Supplementary Note: Successive Mutations in a Nanobody Facing an Archaeal Thioredoxin Family Protein

The site considered here poses a mixed chemical problem. A binder has to cover a small nonpolar surface, satisfy exposed loop backbone, and answer a group of positively charged arginines, all within one compact footprint. The target is a thioredoxin family protein from Archaea, and the sequence used may be one domain of it. The binder is a nanobody, a single antibody domain that makes contact through three loops (CDR1, CDR2 and CDR3) and, in this case, through part of its framework. No binding experiment was carried out: the structures and the effects on binding described below are all computed, not measured.

Target sequence: MPHVIEVFTAGCPLCRSTLGMVEIGKCASCLLIERDLAKPDVRVHRLARKYGIRAAPTIVVDGKIKVEGKPDFLWMCGDDFYARLEREFPLHPSRKALDQPESDLEL

Starting nanobody sequence: QVQLQESGGGLVQAGGSLRLSCAASGSDVSDAIMGWYRQAPGKQREFVAISVEEATNSAGSVKGRFTISRDNAKNTVYLQMNSLEPEDTAVYYCNVDLDDVDYWGQGTQVTVSA

Modelled complex:
């Protein structure tokens, strides 16, 4: 299954390094898209607000995963890797404690 | 809710070309992930091509022969299929992923004769 990998950048060395690392590690069928925050692109800035982008580089995968900063791990191809990313770096952190509707949150 | 209407399938000789179309209605799909998949008899559905805005990619088996494109003014995604081979014979499905909801077309048959 192809993944859509968006890397939000601001023209920094870490941004270029992150793009290169992801390009090497991703599956051949995956899309890597640079989202350059330095450009006056309405689409890029709308997405940045939608995803709550507050640092560059930031990697967003399939609109479900958000990794802030250059990862300290290698980017890989495979379902297990993306399942781990979704577990460890959810774009919207889980609110699992809210499945108890009128009890205090267990955080 | 998005409705997808596929067209352009048919019978073609090897080496020929076809263009598939998938028109979306019900919502603007300019922000959607759009793609093409195919399923040959007795096989699992496989990825063919994907588009996000102007960025595209395709499966290795069709790279260089198939091109995905989109026309946001017509809310439509296309698959240009060149240098067709008998192994390309399948039902081709349009896929639209809008706001994490997957929509699928009914499929269009492409048959490539030797």
């Amino acid at each position: 299954m192809p993944h859509v990998i968006e890397v939000f950048t601001a023209g920094c060395p870490l941004c270029r390094s992150t793009l290169g690392m992801v390009e090497i590690g991703k599956c051949a069928s995956c899309l890597l898209i640079e989202r350059d925050l330095a450009k006056p692109d309405v689409r890029v800035h709308r997405l940045a607000r939608k995803y709550g982008i507050r640092a560059a580089p930031t990697i967003v995968v399939d609109g479900k995963i958000k990794v802030e900063g250059k990862p300290d791990f290698l980017w890989m191809c495979g379902d297990d890797f993306y399942a781990r990313l979704e577990r460890e770096f959810p774009l919207h952190p889980s609110r699992k404690a809210l499945d108890q509707p009128e009890s205090d949150l267990e955080l | 809710q998005v409705q997808l209407q596929e067209s352009g399938g048919g019978l073609v000789q090897a080496g020929g070309s076809l263009r598939l179309s998938c028109a979306a209605s019900g919502s603007d799909v300019s922000d959607a992930i759009m793609g093409w998949y195919r399923q040959a008899p007795g096989k699992q559905r496989e990825f063919v091509a994907i588009s996000v805005e102007e960025a595209t990619n395709s499966a290795g088996s069709v790279k260089g022969r198939f091109t995905i494109s989109r026309d946001n003014a017509k809310n439509t995604v296309y698959l240009q299929m060149n240098s067709l081979e008998p192994e390309d014979t399948a039902v081709y499905y349009c896929n639209v992923d809008l706001d994490d909801v997957d929509y699928w077309g009914q499929g269009t048959q492409v048959t490539v004769s030797a």

Residue numbers run sequentially along each chain and do not follow an antibody numbering scheme. On the target, V4, L31 and I33 lay on strands and formed the nonpolar part of the site, with M1 and P2 beside them. R35, R43 and R46 supplied positive charge, and A28, S29 and C30 formed a loop. In the starting model, the binder's CDR2 did much of the work. V52 and A55 covered L31 and I33, E53 formed salt bridges with R35 and R43, and N57 hydrogen-bonded to the loop backbone. In CDR1, the binder's I33 rested against V4 and D31 paired with R43 and R46. The framework residues Y37 and F47 sat over M1, P2 and S29. Each round below tested one mutation against the incumbent, the best design up to that point.

Round 1. The mutation was I50M, in CDR2. I50 made only light contact with the target's P2, V4 and L31. The model classified I50M as affinity-reducing, and the incumbent was retained. M50 could not be placed reliably, so the contacts do not explain the result. Methionine is also nonpolar, which suggests that the shape or flexibility of the side chain mattered more than its greasiness.

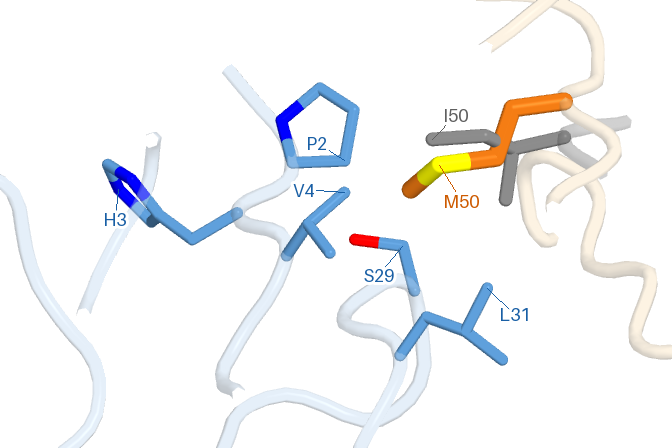
Close-up of I50M, with the old side chain in gray, the new one in orange, and the target's P2, H3, V4, S29 and L31 in blue. Each close-up shows one of several predicted models, with close polar atoms joined by dashes; a bond that most other predictions lack is treated as absent in the text.

Round 2. The mutation was N57L, near the end of CDR2. The side chain of N57 hydrogen-bonded to the backbone of the target's A28, S29 and C30 and lay against S29. Predicted binding affinity following N57L turned out much lower, and the incumbent stayed in place. The model gave no dependable position for L57. A likely reason is that leucine cannot form hydrogen bonds through its side chain, which would leave the loop backbone without its polar partner.

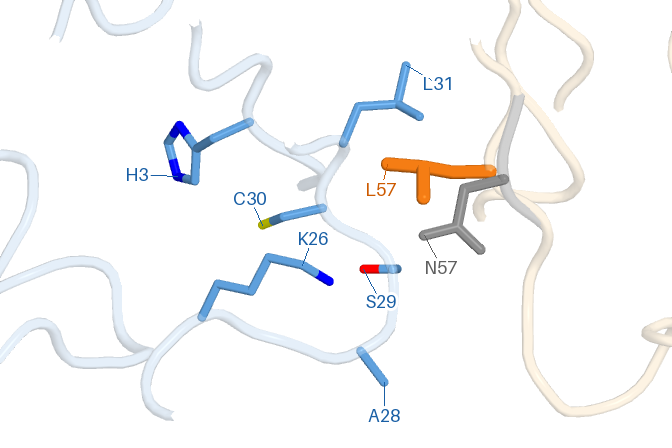
Close-up of N57L, laid onto the earlier design's pose, with the target's H3, K26, A28, S29, C30 and L31.

Round 3. The mutation was V52Y, in the middle of CDR2. V52 was in contact with the target's V4, L31 and I33. The V52Y variant showed improved predicted binding to the target and became the new incumbent. Y52 kept V4 and I33 but gave up L31, while the binder's unchanged Y37 gained contact with P2. The broad aromatic ring of tyrosine probably suited this nonpolar surface better than the small valine did.

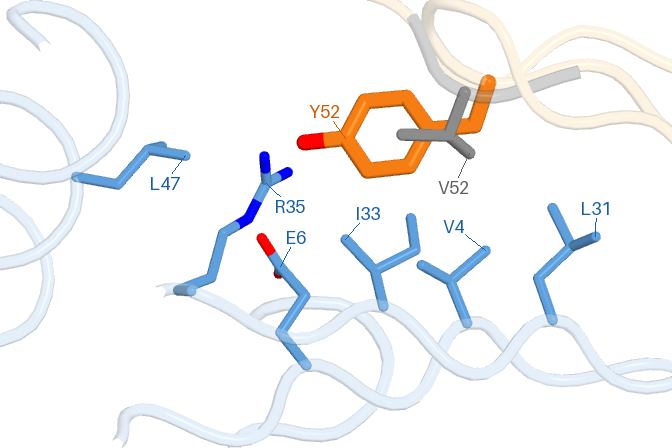
Close-up of V52Y, with the target's V4, E6, L31, I33, R35 and L47.

Round 4. N57L was examined again, this time with Y52 in the background. N57 still hydrogen-bonded to the backbone of the target's A28, S29 and C30 and touched S29. Predicted binding to the target was greatly diminished by the mutation, and the incumbent was unchanged. L57 again had no reliable placement. The new neighbor had not removed the apparent need for a polar side chain at this position.

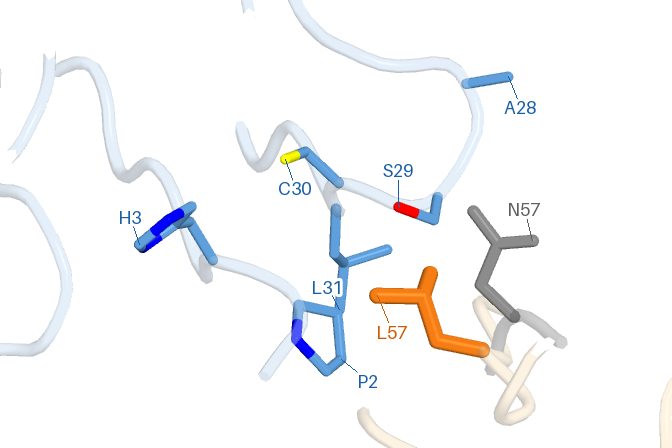
Close-up of N57L in the round 4 background, with the target's P2, H3, A28, S29, C30 and L31.

Round 5. The mutation was A55T, in CDR2. In the incumbent, A55 sat against the target's L31. With the A55T variant, binding was expected to decrease relative to the incumbent, which was therefore kept. T55 reached both L31 and I33, but the binder's Y37 lost its contact with P2. The direct contacts at position 55 do not account for the decline. The added bulk may have disturbed the fit nearby, though this remains a guess.

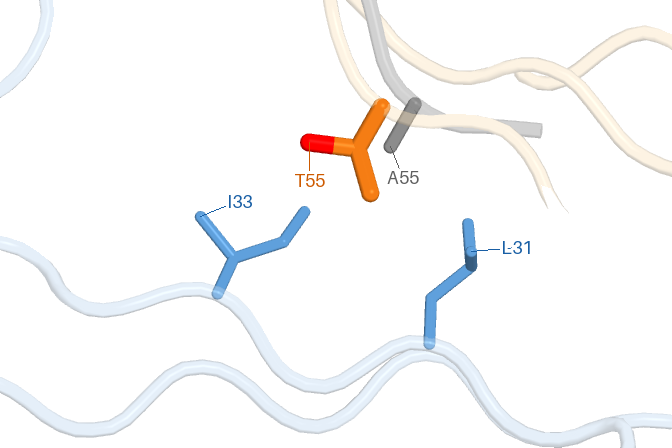
Close-up of A55T, with the target's L31 and I33.

Round 6. The mutation was E53G, in CDR2. E53 formed salt bridges with the target's R35 and R43 and also lay against R43. E53G was predicted to render the binder much less potent than the incumbent, which was not replaced. G53 had only a glancing contact with R43. Elsewhere, the binder's Y37 lost M1 and P2 and I50 lost P2, while N57 gained L31. The simplest inference is that glycine, having no side chain, left the two arginines without a charged partner.

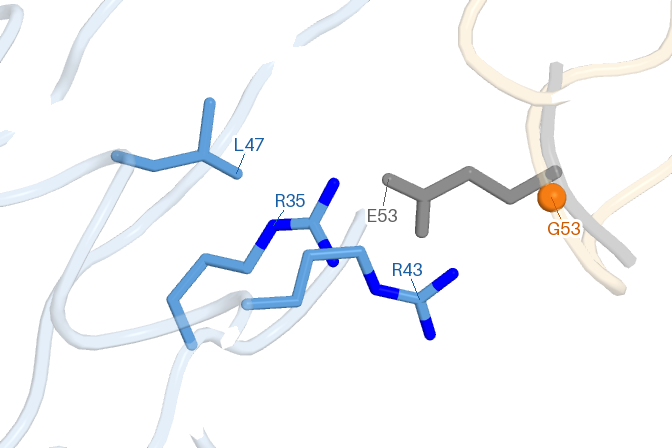
Close-up of E53G, with the target's R35, R43 and L47.

Round 7. The mutation was Y52M, at the CDR2 position altered in round 3. Y52 covered the target's V4 and I33. Y52M was classified as affinity-reducing by the model, so Y52 remained in the incumbent. M52 kept contact with I33 but lost V4. Methionine is nonpolar but lacks an aromatic ring, and it probably covered this surface less completely.

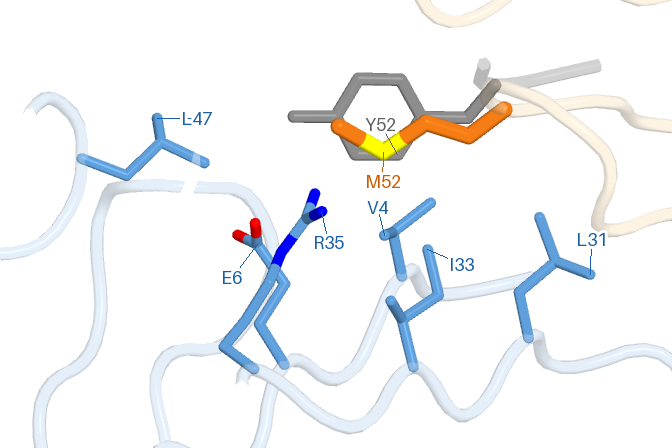
Close-up of Y52M, with the target's V4, E6, L31, I33, R35 and L47.

Round 8. The mutation was I33E, in CDR1. The binder's I33 rested against the target's V4. Predicted affinity following I33E turned out much lower, and the incumbent was retained. E33 had no trustworthy placement. A full negative charge was probably a poor match for the nonpolar side chain of V4.

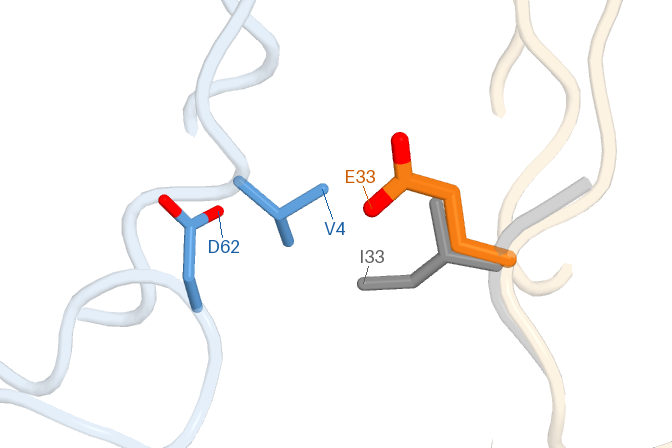
Close-up of I33E, laid onto the earlier design's pose, with the target's V4 and D62.

Round 9. The mutation was E53W, in CDR2. E53 held its salt bridges to the target's R35 and R43. The E53W variant showed strongly reduced predicted binding, and the incumbent stood. The model could not settle W53 into a clear position. Tryptophan offers a large aromatic surface but no negative charge, so size alone probably could not replace the lost pairing with the arginines.

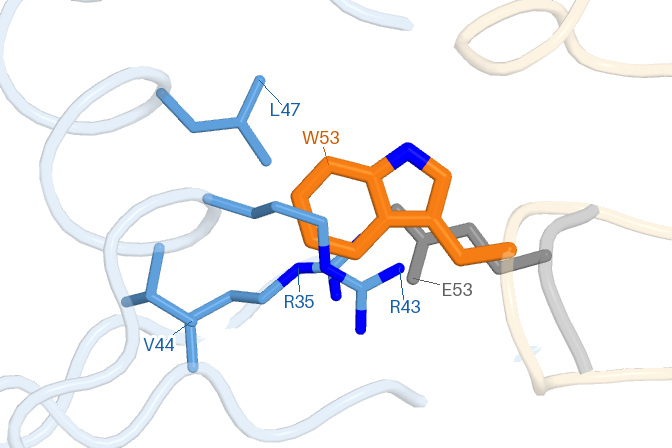
Close-up of E53W, with the target's R35, R43, V44 and L47.

Round 10. The mutation was D31N, in CDR1. D31 had paired with two arginines in the starting model, but in the incumbent it made only slight contact with the target's R46. Predicted binding was essentially unaffected by D31N, and the incumbent was kept. N31 made the same slight contact with R46. The negative charge at this position apparently contributed little.

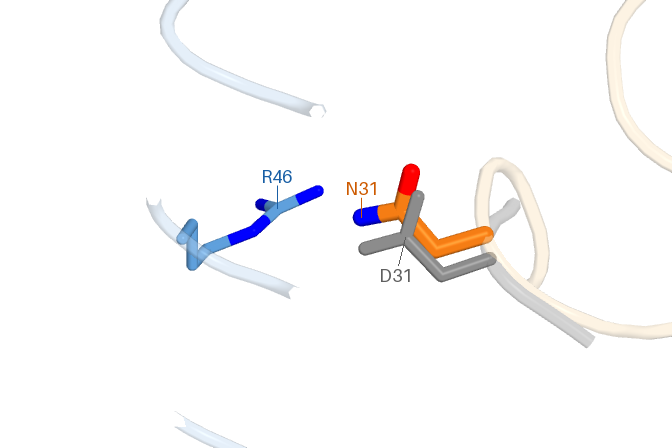
Close-up of D31N, with the target's R46.

Round 11. The mutation was D31E, at the same CDR1 position, where D31 still made only marginal contact with the target's R46. With the D31E variant, binding was expected to stay about level with the incumbent, which was not replaced. The longer E31 did form a salt bridge with R46. That this brought no predicted gain suggests that the pairing was worth little here, perhaps because it was exposed to water.

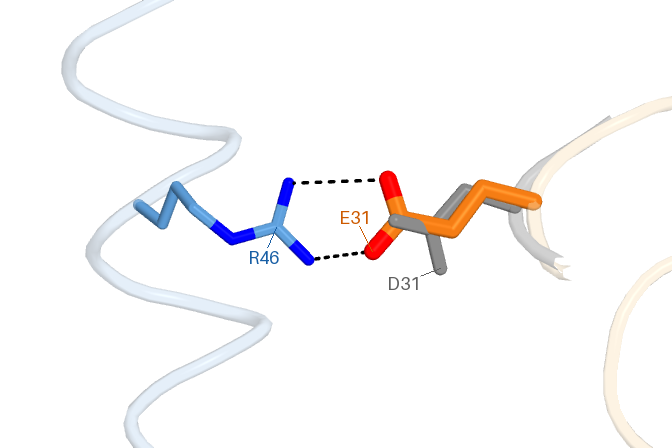
Close-up of D31E, with the target's R46.

Round 12. The mutation was E53Q, in CDR2. E53 again formed salt bridges with the target's R35 and R43. E53Q was predicted to render the binder less potent than the incumbent, which was retained. Q53 formed a hydrogen bond to R35 and kept contact with R43, and the binder's N57 gained L31. Glutamine is close to glutamate in size and polarity but is uncharged, which points to the charge itself as the likely missing element.

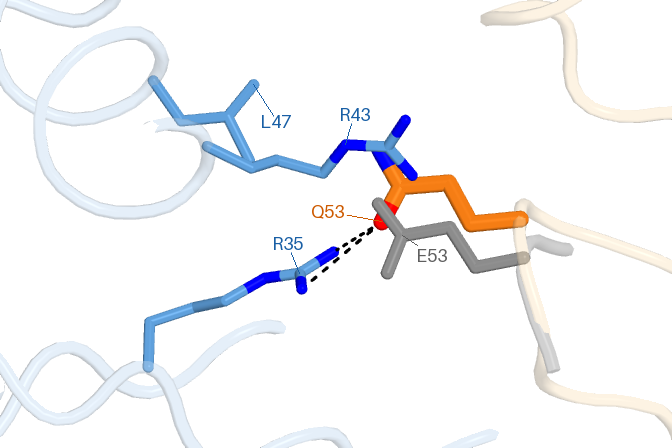
Close-up of E53Q, with the target's R35, R43 and L47.

Round 13. The mutation was N57W, in CDR2. The side chain of N57 hydrogen-bonded to the backbone of the target's A28, S29 and C30. The model classified N57W as strongly affinity-reducing, and N57 was kept. W57 could not be positioned with confidence. Its large, mostly nonpolar side chain was probably a poor substitute for a compact amide beside the loop.

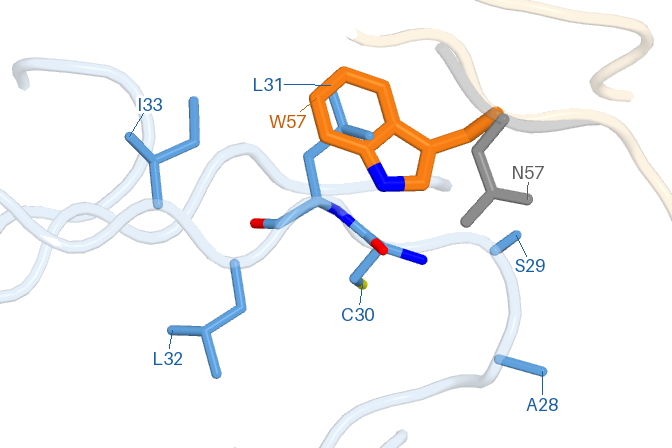
Close-up of N57W, laid onto the earlier design's pose, with the target's A28, S29, C30, L31, L32 and I33.

Round 14. The mutation was I50L, in CDR2. In the incumbent, I50 lay against the target's P2 and L31. Predicted affinity following I50L turned out much lower, and the incumbent remained. L50 had no clear placement, so the contacts offer no direct explanation. Leucine and isoleucine are equal in size and both nonpolar, and differ only in where they branch. Side-chain shape is therefore the likeliest factor.

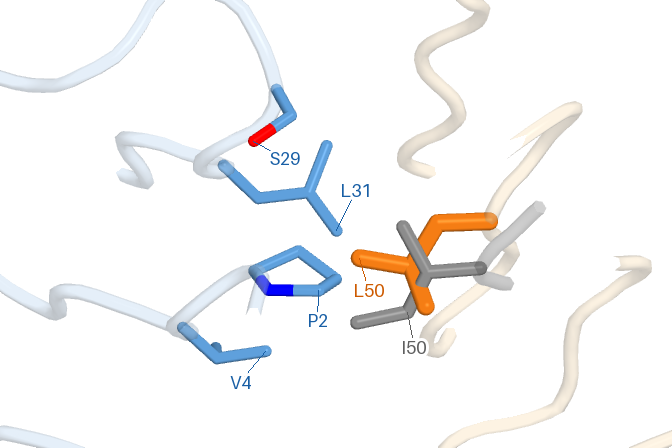
Close-up of I50L, with the target's P2, V4, S29 and L31.

Round 15. The mutation was E53A, in CDR2. E53 still bridged the target's R35 and R43. The E53A variant showed much reduced predicted binding, and the incumbent was unchanged. A53 was not placed reliably. Alanine's small, uncharged side chain probably could not engage the arginines.

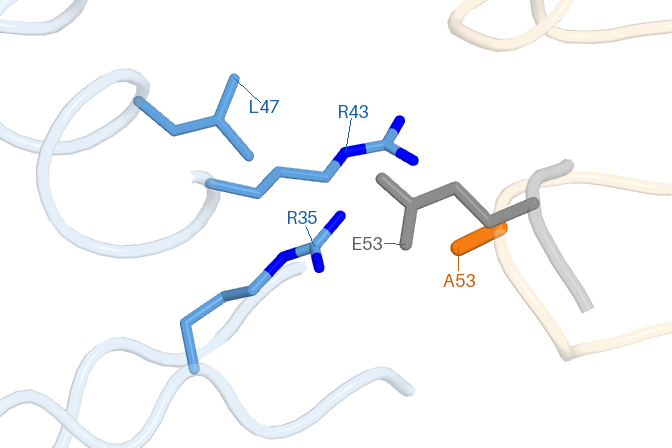
Close-up of E53A, with the target's R35, R43 and L47.

Round 16. The mutation was D97Y, in CDR3. D97 had no lasting contact with the target. Predicted binding was enhanced by D97Y, which was carried forward into the new incumbent. Y97 lay against the target's D62. The mutation removed a negative charge from the neighborhood of an acidic residue and added an aromatic surface. Either change may have helped, and this round does not separate them.

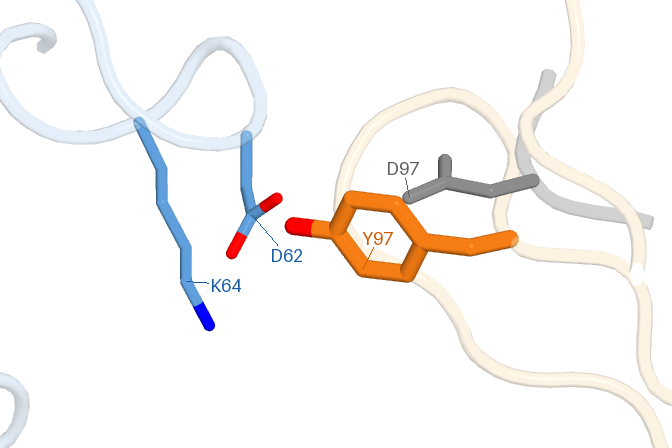
Close-up of D97Y, with the target's D62 and K64.

Round 17. The mutation was I33Q, in CDR1, with Y97 now present. The binder's I33 touched the target's V4. With the I33Q variant, binding was expected to increase relative to the incumbent, and Q33 was carried forward. Q33 kept V4 and added a hydrogen bond to D62, while the binder's D100 gained contact with K64. Glutamine is polar but uncharged, so it could probably approach the acidic D62 without the repulsion that glutamate would bring.

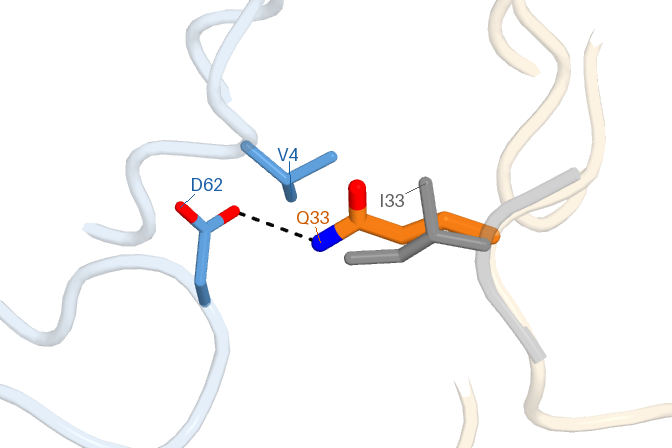
Close-up of I33Q, with the target's V4 and D62.

Round 18. The mutation was D99S, in CDR3. D99 made only fleeting contact with the target's K50. D99S was predicted to leave the binder about as potent as the incumbent, which was kept. S99 had no steady contact with the target. So little was touched beforehand that there was probably little to lose.

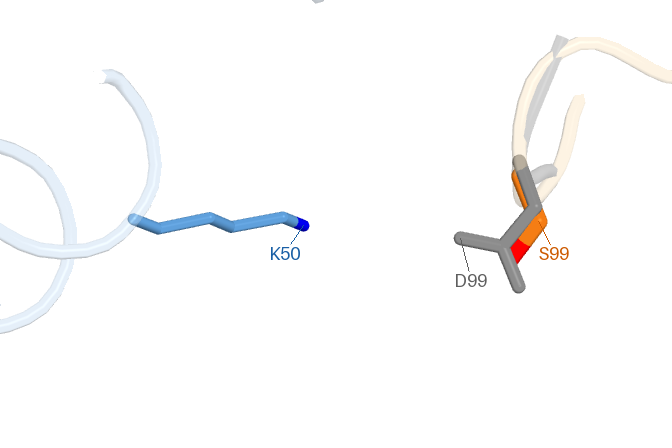
Close-up of D99S, with the target's K50.

The best design overall was therefore the incumbent from round 17, which carried V52Y, D97Y and I33Q. It was predicted to bind far better than the starting nanobody, and the model placed its interface with confidence.

Final nanobody sequence: QVQLQESGGGLVQAGGSLRLSCAASGSDVSDAQMGWYRQAPGKQREFVAISYEEATNSAGSVKGRFTISRDNAKNTVYLQMNSLEPEDTAVYYCNVYLDDVDYWGQGTQVTVSA

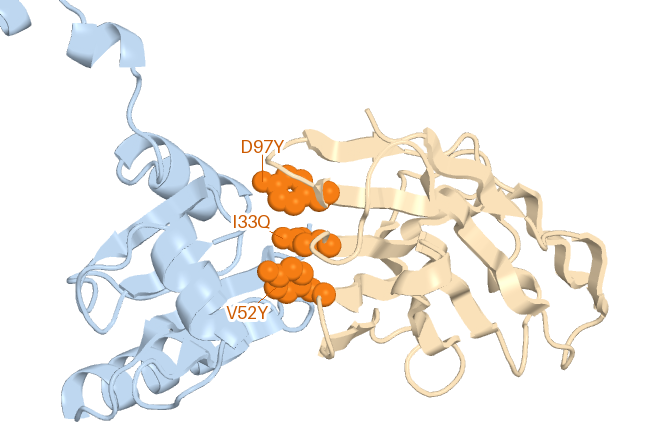
The whole final complex, with the target in pale blue, the binder in pale orange, and the side chains that differ from the start shown as orange spheres.

Taken together, the predictions favored a binder whose CDR2 forms the core of the interface. At position 53 they favored glutamate, facing the target's R35 and R43. Glutamine was worse, and glycine, alanine and tryptophan were much worse, so both the charge and the side chain that carries it appeared to matter. At position 57 they favored asparagine, which hydrogen-bonds to the backbone of A28, S29 and C30, and they opposed leucine and tryptophan. Position 52 favored an aromatic tyrosine over V4 and I33, ahead of valine and methionine. Position 50 favored isoleucine, and even closely related nonpolar side chains were costly there. At position 55, alanine was preferred to threonine, the only alternative tested.

Around the target's D62, the predictions favored side chains without a negative charge: glutamine at position 33 and tyrosine at position 97. Glutamate at position 33 was strongly disfavored, although it was tested before Y97 was present. Positions 31 and 99 tolerated the changes tried and seem to offer little leverage; a new salt bridge to R46 was not enough to improve the prediction. In the final model, the binder's Y37 and F47 covered M1, P2 and S29, E54 paired with R43, and D100 paired with K64 while lying close to the like-charged E86. None of these four residues was mutated, so their individual importance remains open.